# Edits to a minibinder against a tRNA-specific adenosine deaminase

## The starting design

The starting design is a 68-residue minibinder with an N-terminal loop and two helices at its interface. Its target is a tRNA-specific adenosine deaminase from Sphingomonadaceae, or possibly one domain of that enzyme. All structures and effects reported here are computed rather than measured.

Target sequence: MATPFPLPAPMRRALELARAAQAANEVPIGAVVTRDGVIIGEGENRNRRDCDPTAHAEMVAMRAAAVRLHDFRLTGCDLWVTLEPCPMCAGAISHARIARLYYGAADPKGGAIEQGPRLFMQPQCLHRPEVYAGLAEAEASALLRDFFAARR

Starting binder sequence: QKPFKMWNEMTKEEKIAAIEGLIKMFKEGEPKMESSKEFSPEFKAAMVKRGRARRKRHRAELKEVEAQ

A model of the two together, with the target as the first chain:
């Protein structure tokens, strides 16, 4: 039985955003962008509400951060997301010049970091973040299971 | 210029290179500190353990691809 560790505040916030998405009948995925430990962008999945196929939590969070910084580049920023990014978001993460990616649960169906196209390993990927996975993996996975189980 | 490939479109050699890249990507495991913030020792240790688990998974995958 391993000693539990305190989850970094950005990932706790990402999980809160995932729960907010669940409450809004969206896939329960949350994300935050931090710079120097300060949250500068937040996002939750909004595809249904916004009628926007690109409104994944990562995209919403990165767009908010970019507006706050007045720059399309998020150089030196960290991205914290509850689920492994899909190919679209992985490409956006690279374009944004994210320094470090922290994610929770792996996504065997739609993920693009450690499975699928493994986008950061492709020669077209000009910028790769450092990658850390498995933060709050059990909690993030449970949210997704509960969401899809509740839908008949 | 090489096209973007799906996994099932890659050669054996390309798959091996991608898996070796993933193993290297997870090699350190430990998160690097932002300039003004320090992560707890417990969090750092947890990330090292998660990185080791990822590397083990991908080493097994590498063996499977090499045997094809």
């Amino acid at each position: 039985m391993a000693t539990p560790f305190p989850l970094p505040a950005p990932m706790r916030r990402a999980l809160e955003l995932a729960r907010a998405a669940q409450a809004a009948n969206e896939v329960p995925i949350g994300a935050v962008v931090t710079r120097d430990g300060v949250i500068i962008g937040e996002g939750e999945n909004r595809n249904r509400r916004d009628c926007d196929p690109t409104a994944h939590a990562e995209m919403v969070a990165m767009r908010a951060a970019a507006v706050r910084l007045h720059d399309f580049r998020l150089t030196g920023c960290d991205l914290w997301v509850t689920l492994e990014p899909c190919p679209m978001c992985a490409g956006a993460i690279s374009h944004a010049r994210i320094a470090r990616l922290y994610y929770g649960a792996a996504d065997p169906k739609g993920g693009a970091i450690e499975q699928g196209p493994r986008l950061f390993m492709q020669p077209q990927c000009l910028h790769r973040p450092e990658v850390y996975a498995g933060l709050a993996e059990a909690e993030a996975s449970a949210l997704l299971r509960d969401f899809f189980a509740a839908r008949r | 210029q090489k096209p973007f490939k799906m996994w099932n479109e890659m050669t054996k050699e390309e798959k091996i290179a991608a898996i070796e890249g993933l193993i290297k990507m997870f090699k350190e495991g430990e998160p690097k500190m932002e300039s003004s913030k320090e992560f707890s020792p417990e969090f750092k240790a947890a990330m090292v353990k998660r990185g080791r688990a990822r590397r083990k998974r991908h080493r097994a995958e590498l063996k499977e691809v090499e045997a094809q």

The binder's N-terminal loop hydrogen bonds through its backbone to target Gln122 and Gln124. Its first helix lies across target Glu114, Arg118, Met121 and the strand from Glu130 to Tyr132. A connecting loop reaches target Trp80. The second helix covers target Phe5, Pro8 and Leu135, then forms salt bridges with target Glu114, Glu137 and Arg118.

Each step edits the parent sequence, meaning the best design so far, and is compared with it.

## Step 1: M25L, E42Y and H58R

Binding of the target after M25L, E42Y and H58R is predicted to deteriorate sharply. In the parent sequence, Met25 of the first helix packs against target Val131. In the second helix, Glu42 grazes target Phe5 and Pro6, and His58 rests on target Glu114. The variant cannot be placed reliably, so even the plausible pairing of Arg58 with that glutamate cannot be assessed. The edits are dropped.

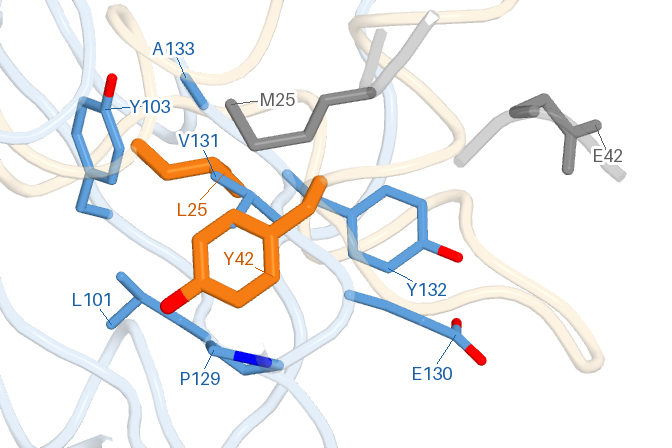
M25L and E42Y near target Val131, Tyr132 and Ala133, with the variant laid onto the earlier pose, old side chains in gray, new ones in orange and target residues in blue. Throughout, dashed lines are the polar contacts of just the one model drawn; the description keeps to bonds found in a majority of the models.

## Step 2: M25N

This step introduces M25N, and predicted affinity for the target worsens greatly. No dependable pose remains. Asparagine is shorter and more polar than methionine, and probably cannot replace its hydrophobic contact with target Val131. The leucine in step 1 hints that reach also matters, although it came with other edits. Met25 stays.

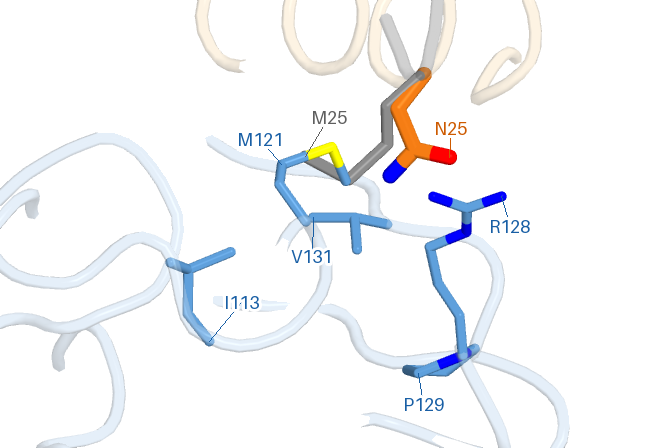
M25N with target Ile113, Met121 and Val131.

## Step 3: E42Q, F43Y and E61A

Adding E42Q, F43Y and E61A to the second helix is expected to make binding much weaker. Gln42 remains marginal to the interface. Tyr43 keeps the phenylalanine's contacts with target Phe5, Pro8 and Leu135 and adds Leu7, while Ala61 gives up the salt bridge to target Arg118. Packing shifts elsewhere, and binder Arg54 loses its salt bridge to target Glu137. A hydroxyl in a hydrophobic patch and the lost charge pairs are all possible costs. None of the edits is kept.

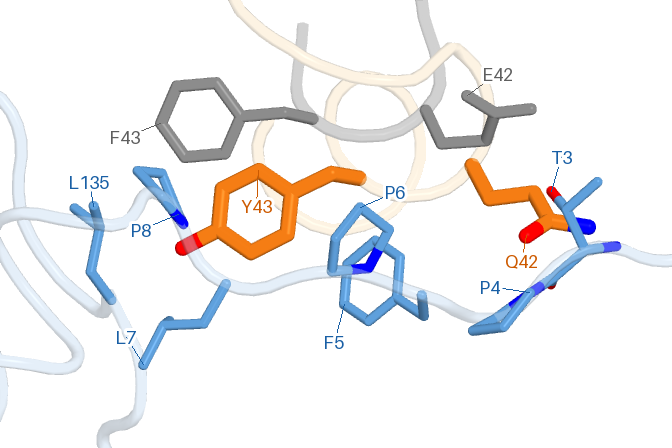
F43Y and E42Q with target Phe5, Leu7, Pro8 and Leu135.

## Step 4: F4N

With F4N, binding of the target is predicted to deteriorate. Phe4, in the N-terminal loop, packs against target Leu119 and Gln122, whereas Asn4 makes no lasting contact. The backbone hydrogen bonds from binder Lys2 and Pro3 to target Gln124, and from binder Lys5 to target Gln122, also disappear. The ring therefore seems to hold the whole loop in place, and it is retained.

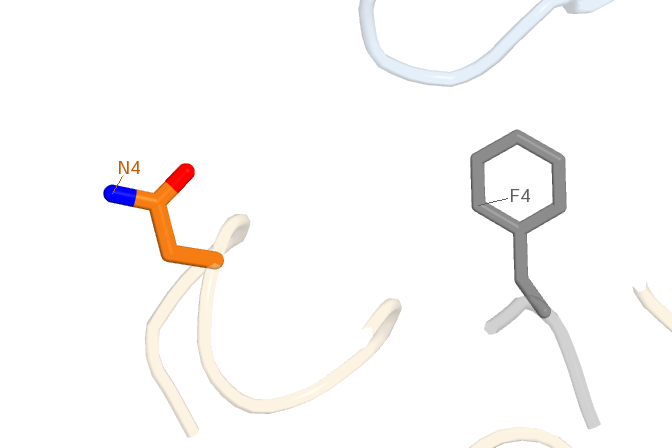
F4N, with the old binder laid onto the new pose and no target residue close enough to be drawn.

## Step 5: L22F, F26Y and F43V

This step combines L22F, F26Y and F43V. Modelled affinity worsens greatly. In the first helix, Leu22 originally sits against target Glu114, Arg118 and Met121, and Phe26 against target Glu114. The edits enlarge both residues while shrinking the one that covers target Phe5, Pro8 and Leu135. Crowding and lost packing are both conceivable, but the variant has no trustworthy pose to distinguish them and is set aside.

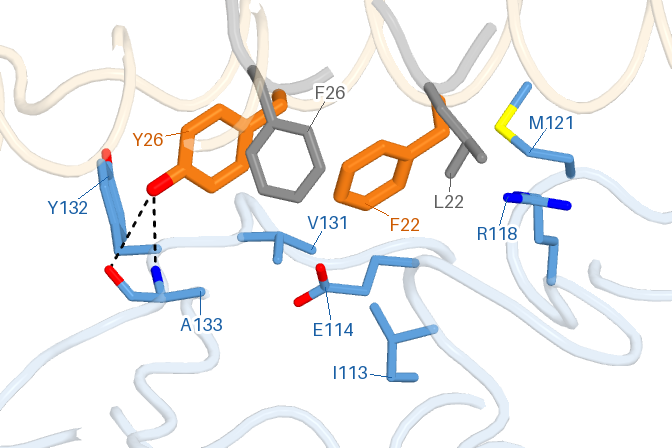
L22F and F26Y with target Glu114, Arg118, Met121 and Val131.

## Step 6: F4T

Adding F4T is expected to make binding much weaker. Thr4 forms a hydrogen bond to target Gln124, but the packing on target Leu119 and Gln122 is gone, along with the same backbone hydrogen bonds lost in step 4. A small polar side chain again appears unable to anchor the loop, though the contacts do not explain why threonine fares worse than asparagine. Phe4 stays.

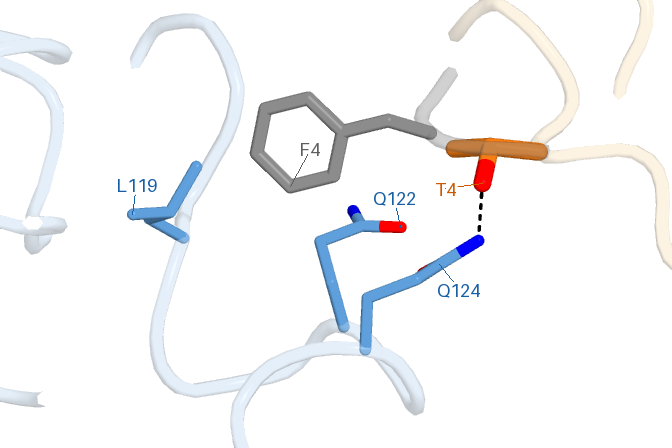
F4T with target Leu119, Gln122 and Gln124.

## Step 7: P3L, E34K and E61D

Binding after P3L, E34K and E61D is predicted to deteriorate sharply, and no reliable pose emerges. Glu34 of the first helix lies against target Asp36, hydrogen bonds to the backbone of target Gly37 and sits near target Asp78, so lysine might seem a better match for these acids. However, P3L also loosens a loop position bonded to target Gln124, and E61D shortens the partner of target Arg118. The effects cannot be separated, and the parent sequence stands.

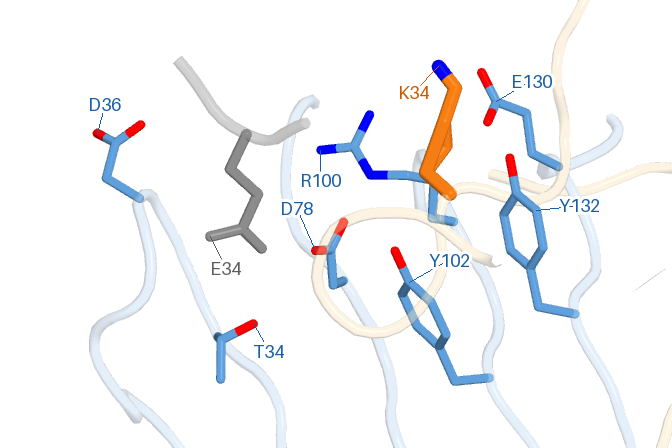
E34K near target Asp36, Asp78 and Arg100, with the variant laid onto the earlier pose.

## Step 8: F43H

The edit here is F43H, and computed affinity worsens greatly. The binder no longer settles convincingly on the target. Histidine keeps a flat ring but is smaller and more polar, which probably suits the hydrophobic patch of target Phe5, Pro8 and Leu135 poorly. Phe43 is retained.

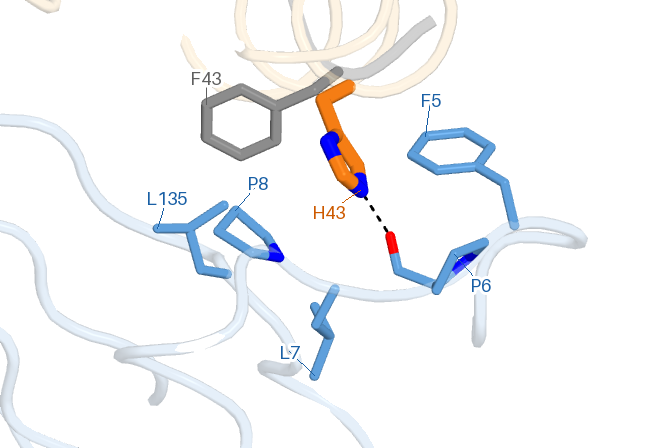
F43H with target Phe5, Pro8 and Leu135.

## Step 9: F39H, K49E and H58Y

Adding F39H, K49E and H58Y is expected to make binding tighter. In the connecting loop, His39 keeps the phenylalanine's packing on target Trp80 and trades contact with target Pro8 for a hydrogen bond to target Tyr102. In the second helix, Lys49 has no steady partner, while Glu49 hydrogen bonds to the side chain and backbone of target Thr3. Tyr58 still packs on target Glu114 and now hydrogen bonds to it.

Elsewhere, binder Phe43 gains contact with target Tyr102 and binder Met47 with target Phe5. Binder Leu22 leaves target Glu114, and binder Arg54 loses target Glu137. Adding hydrogen bonds while preserving ring packing may explain the gain, but no single edit can be credited. All three enter the parent sequence.

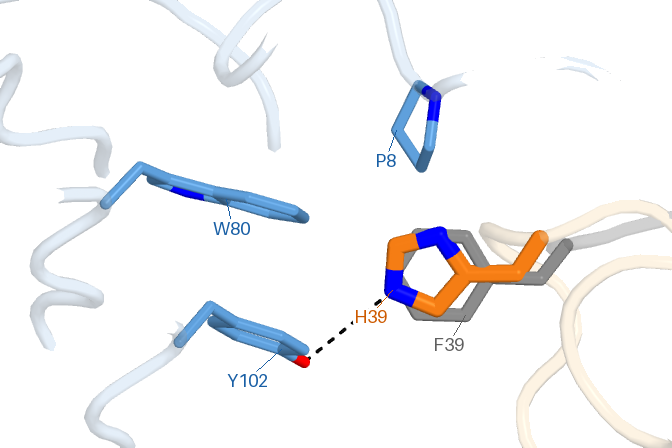
F39H with target Pro8, Trp80 and Tyr102.

## Step 10: W7Y, R50Q and Y58K

After W7Y, R50Q and Y58K, binding is predicted to deteriorate sharply. In the parent sequence, Trp7 of the N-terminal loop packs against target Arg118. Arg50 of the second helix lies on target Phe5 and Gly134 and hydrogen bonds to the latter's backbone. The edits shrink both side chains and remove the Tyr58 ring from target Glu114. The resulting pose is too uncertain to apportion the loss, and the variant is dropped.

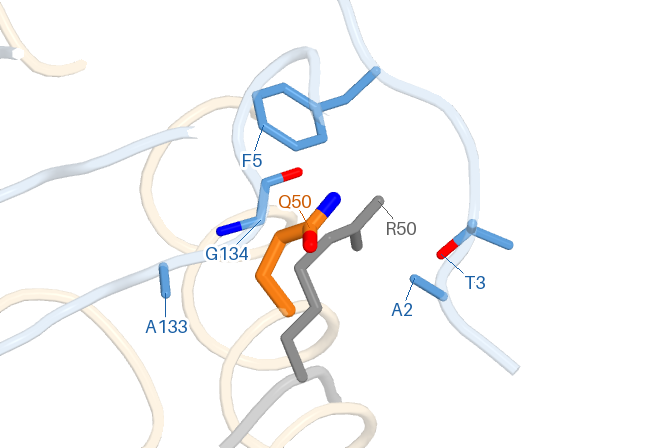
R50Q with target Phe5, Ala133 and Gly134.

## Step 11: K5A, F43W and R54H

This step brings in K5A, F43W and R54H. Predicted affinity worsens greatly, with no credible placement of the binder. Lys5 bonds to target Gln122 through its backbone, which alanine could in principle preserve. Tryptophan may be too large for the site of Phe43, and histidine is unlikely to reproduce the salt bridge from Arg54 to target Glu114. These remain conjectures, and none of the edits is kept.

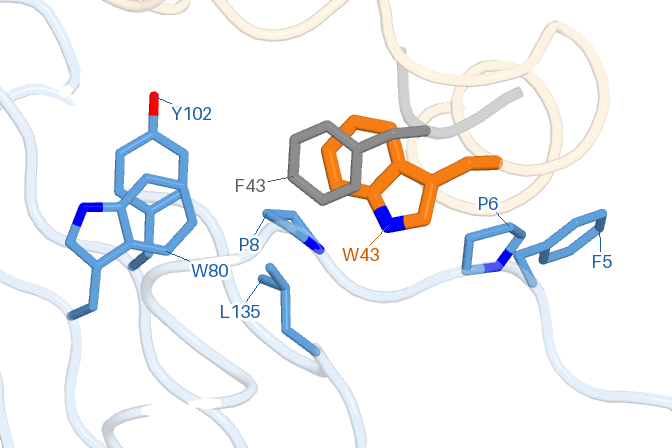
F43W with target Phe5, Pro8, Tyr102 and Leu135.

## Step 12: G21N

Adding G21N is expected to make binding much weaker. Gly21, in the first helix, only brushes target Met121, yet the variant has no dependable pose. There may be little room for a side chain here, particularly a polar one, but so slight a contact does not explain the size of the effect. Gly21 stays.

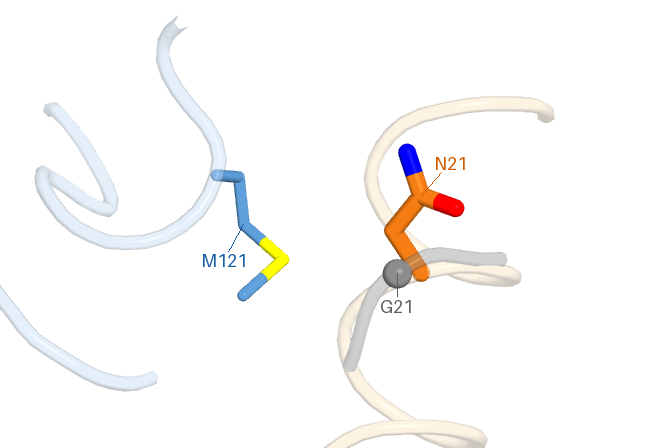
G21N with target Met121.

## Step 13: L22A

With L22A, binding is predicted to deteriorate sharply, and the binder cannot be positioned reliably. Leu22 packs against target Arg118 and Met121. A methyl group probably falls short of both and leaves a gap in the interface. Leucine is retained.

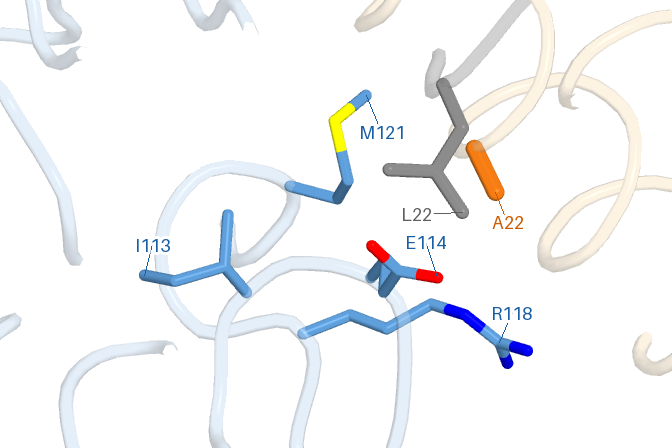
L22A with target Glu114, Arg118 and Met121.

## Step 14: Q1H, L22Y and E28W

The edits here are Q1H, L22Y and E28W, and modelled affinity worsens greatly. In the parent sequence, Gln1 touches target Gln124, and Glu28 of the first helix forms a salt bridge with target Arg128. Tryptophan removes that charge, while tyrosine may overfill the space beside target Arg118 and Met121. As in step 5, a variant with an aromatic residue at binder position 22 lacks a reliable pose, though the ring is not isolated as the cause. The parent sequence stands.

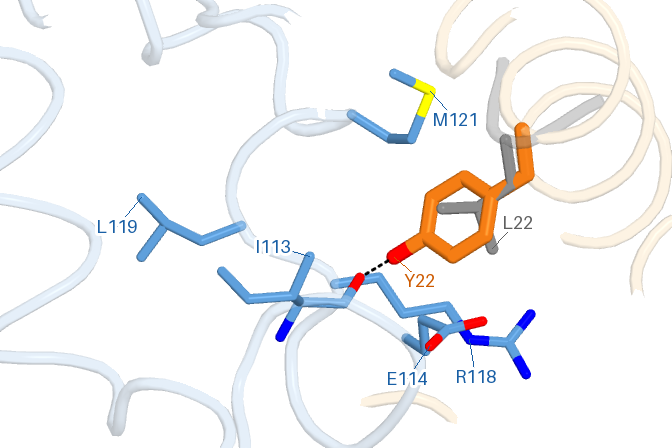
L22Y with target Arg118, Leu119 and Met121.

## Step 15: F4Y, K5E and H39M

Adding F4Y, K5E and H39M is expected to make binding much weaker. Tyr4 leaves the phenylalanine's site at target Leu119, Gln122 and Gln124 and packs on target Pro87 instead. Glu5 has no steady contact, and the loop's backbone hydrogen bonds to both glutamines are lost. Met39 only skims target Trp80 and Tyr102, without the histidine's hydrogen bond. Two separate attachment points thus appear to loosen together, and the edits are dropped.

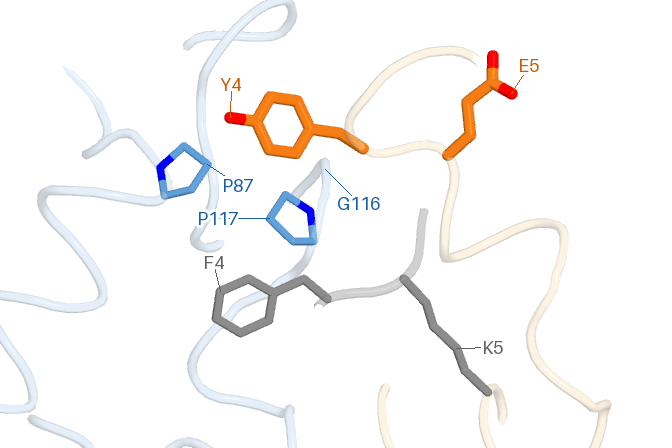
F4Y and K5E with target Pro87, Gly116 and Pro117, the old binder laid onto the new pose.

## Step 16: G29A

Binding of the target after G29A is predicted to improve. Gly29, in the first helix, hydrogen bonds through its backbone to target Tyr132. Ala29 keeps that bond and also packs against the tyrosine. The added methyl group probably fills a small space, and alanine's greater helix propensity may help as well. G29A joins the parent sequence.

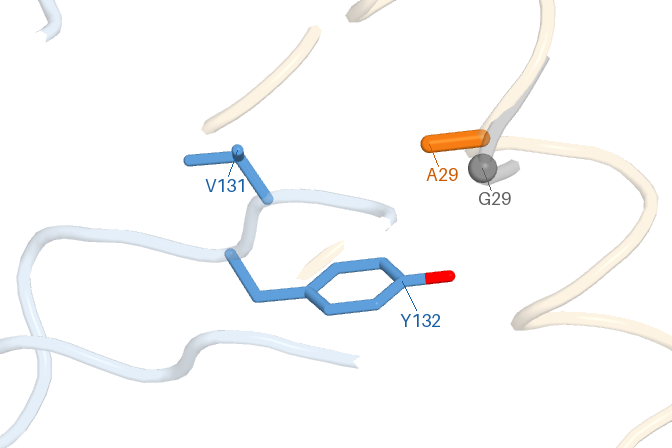
G29A with target Val131 and Tyr132.

## Step 17: M47S

This step introduces M47S, and computed affinity worsens. Met47, in the second helix, packs against target Tyr132 and Leu135, while the short, polar Ser47 holds neither. Binder Arg50 shifts its hydrogen bond from the backbone of target Gly134 to that of Ala133, and binder Phe4 loses its packing on target Gln122. The missing hydrophobic contact is the likeliest cause, and Met47 stays.

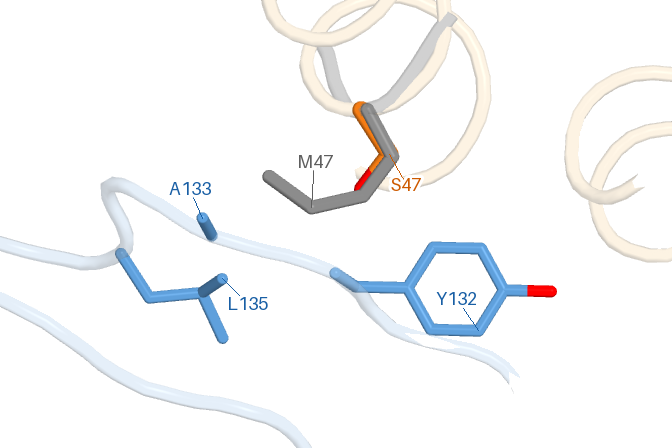
M47S with target Tyr132, Ala133 and Leu135.

## Step 18: G21I, F26N and M47I

Adding G21I, F26N and M47I is expected to make binding much weaker. Ile21 packs on target Met121, which glycine hardly reaches, and Ile47 preserves contact with target Tyr132 and Leu135. Asn26, however, loses the phenylalanine's packing on target Glu114 and Val131, and binder Met25 also leaves that valine. Uncovering the valine is a plausible cause, although the bulk of Ile21 could contribute by displacing the helix. The edits are not kept.

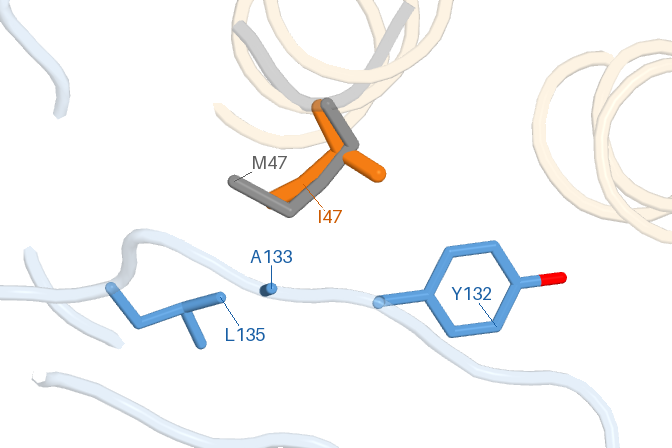
M47I with target Tyr132, Ala133 and Leu135.

## The final design

The best design overall comes from step 16 and carries G29A, F39H, K49E and H58Y. It is predicted to bind far better than the starting design, and its interface is modelled with confidence. The hydrogen bonds from Glu49 to target Thr3 do not appear in this final model, so that edit's contribution is especially uncertain.

Final binder sequence: QKPFKMWNEMTKEEKIAAIEGLIKMFKEAEPKMESSKEHSPEFKAAMVERGRARRKRYRAELKEVEAQ

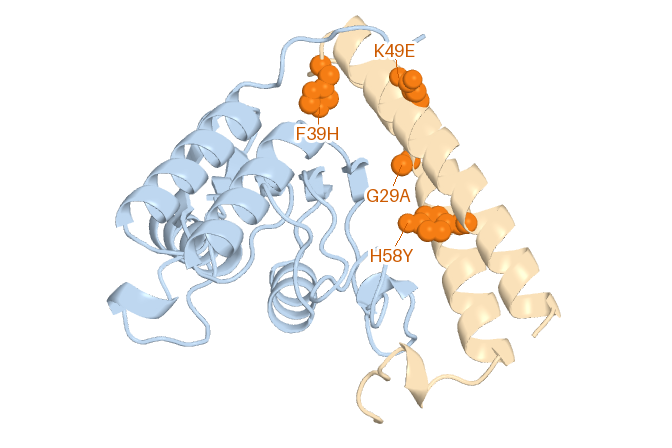
The whole final complex, with the target in pale blue, the binder in pale orange and side chains that differ from the start as orange spheres.

## What this target wants from a binder

The predictions favor well-fitted hydrophobic side chains at several separate sites. Binder Phe4 sits on target Pro117, Leu119 and Gln122 and appears to secure the loop's backbone hydrogen bonds. Binder Leu22 and Met25 cover target Arg118, Met121 and Val131, while binder Phe43 and Met47 cover target Phe5, Pro8, Tyr102, Tyr132 and Leu135. Single edits to smaller or more polar residues weaken predicted binding at each of these five positions. They also favor keeping glycine over asparagine at binder position 21 and choosing alanine at position 29, against target Tyr132.

With less certainty, because the evidence comes from combined edits, the predictions favor rings that both pack and hydrogen bond: binder His39 at target Trp80 and Tyr102, and binder Tyr58 at target Glu114. The same caution applies to keeping binder Phe26 on target Val131, binder Arg50 at the backbone of target Gly134, and the salt bridges from binder Arg54 and Glu61 to target Glu114 and Arg118. The clearest thing to avoid is trading hydrophobic packing for a short polar side chain, even one that gains a hydrogen bond. Extra bulk is no sure remedy, since every variant with a larger residue at binder position 4, 22 or 43 is also predicted to bind more weakly, though always alongside other edits.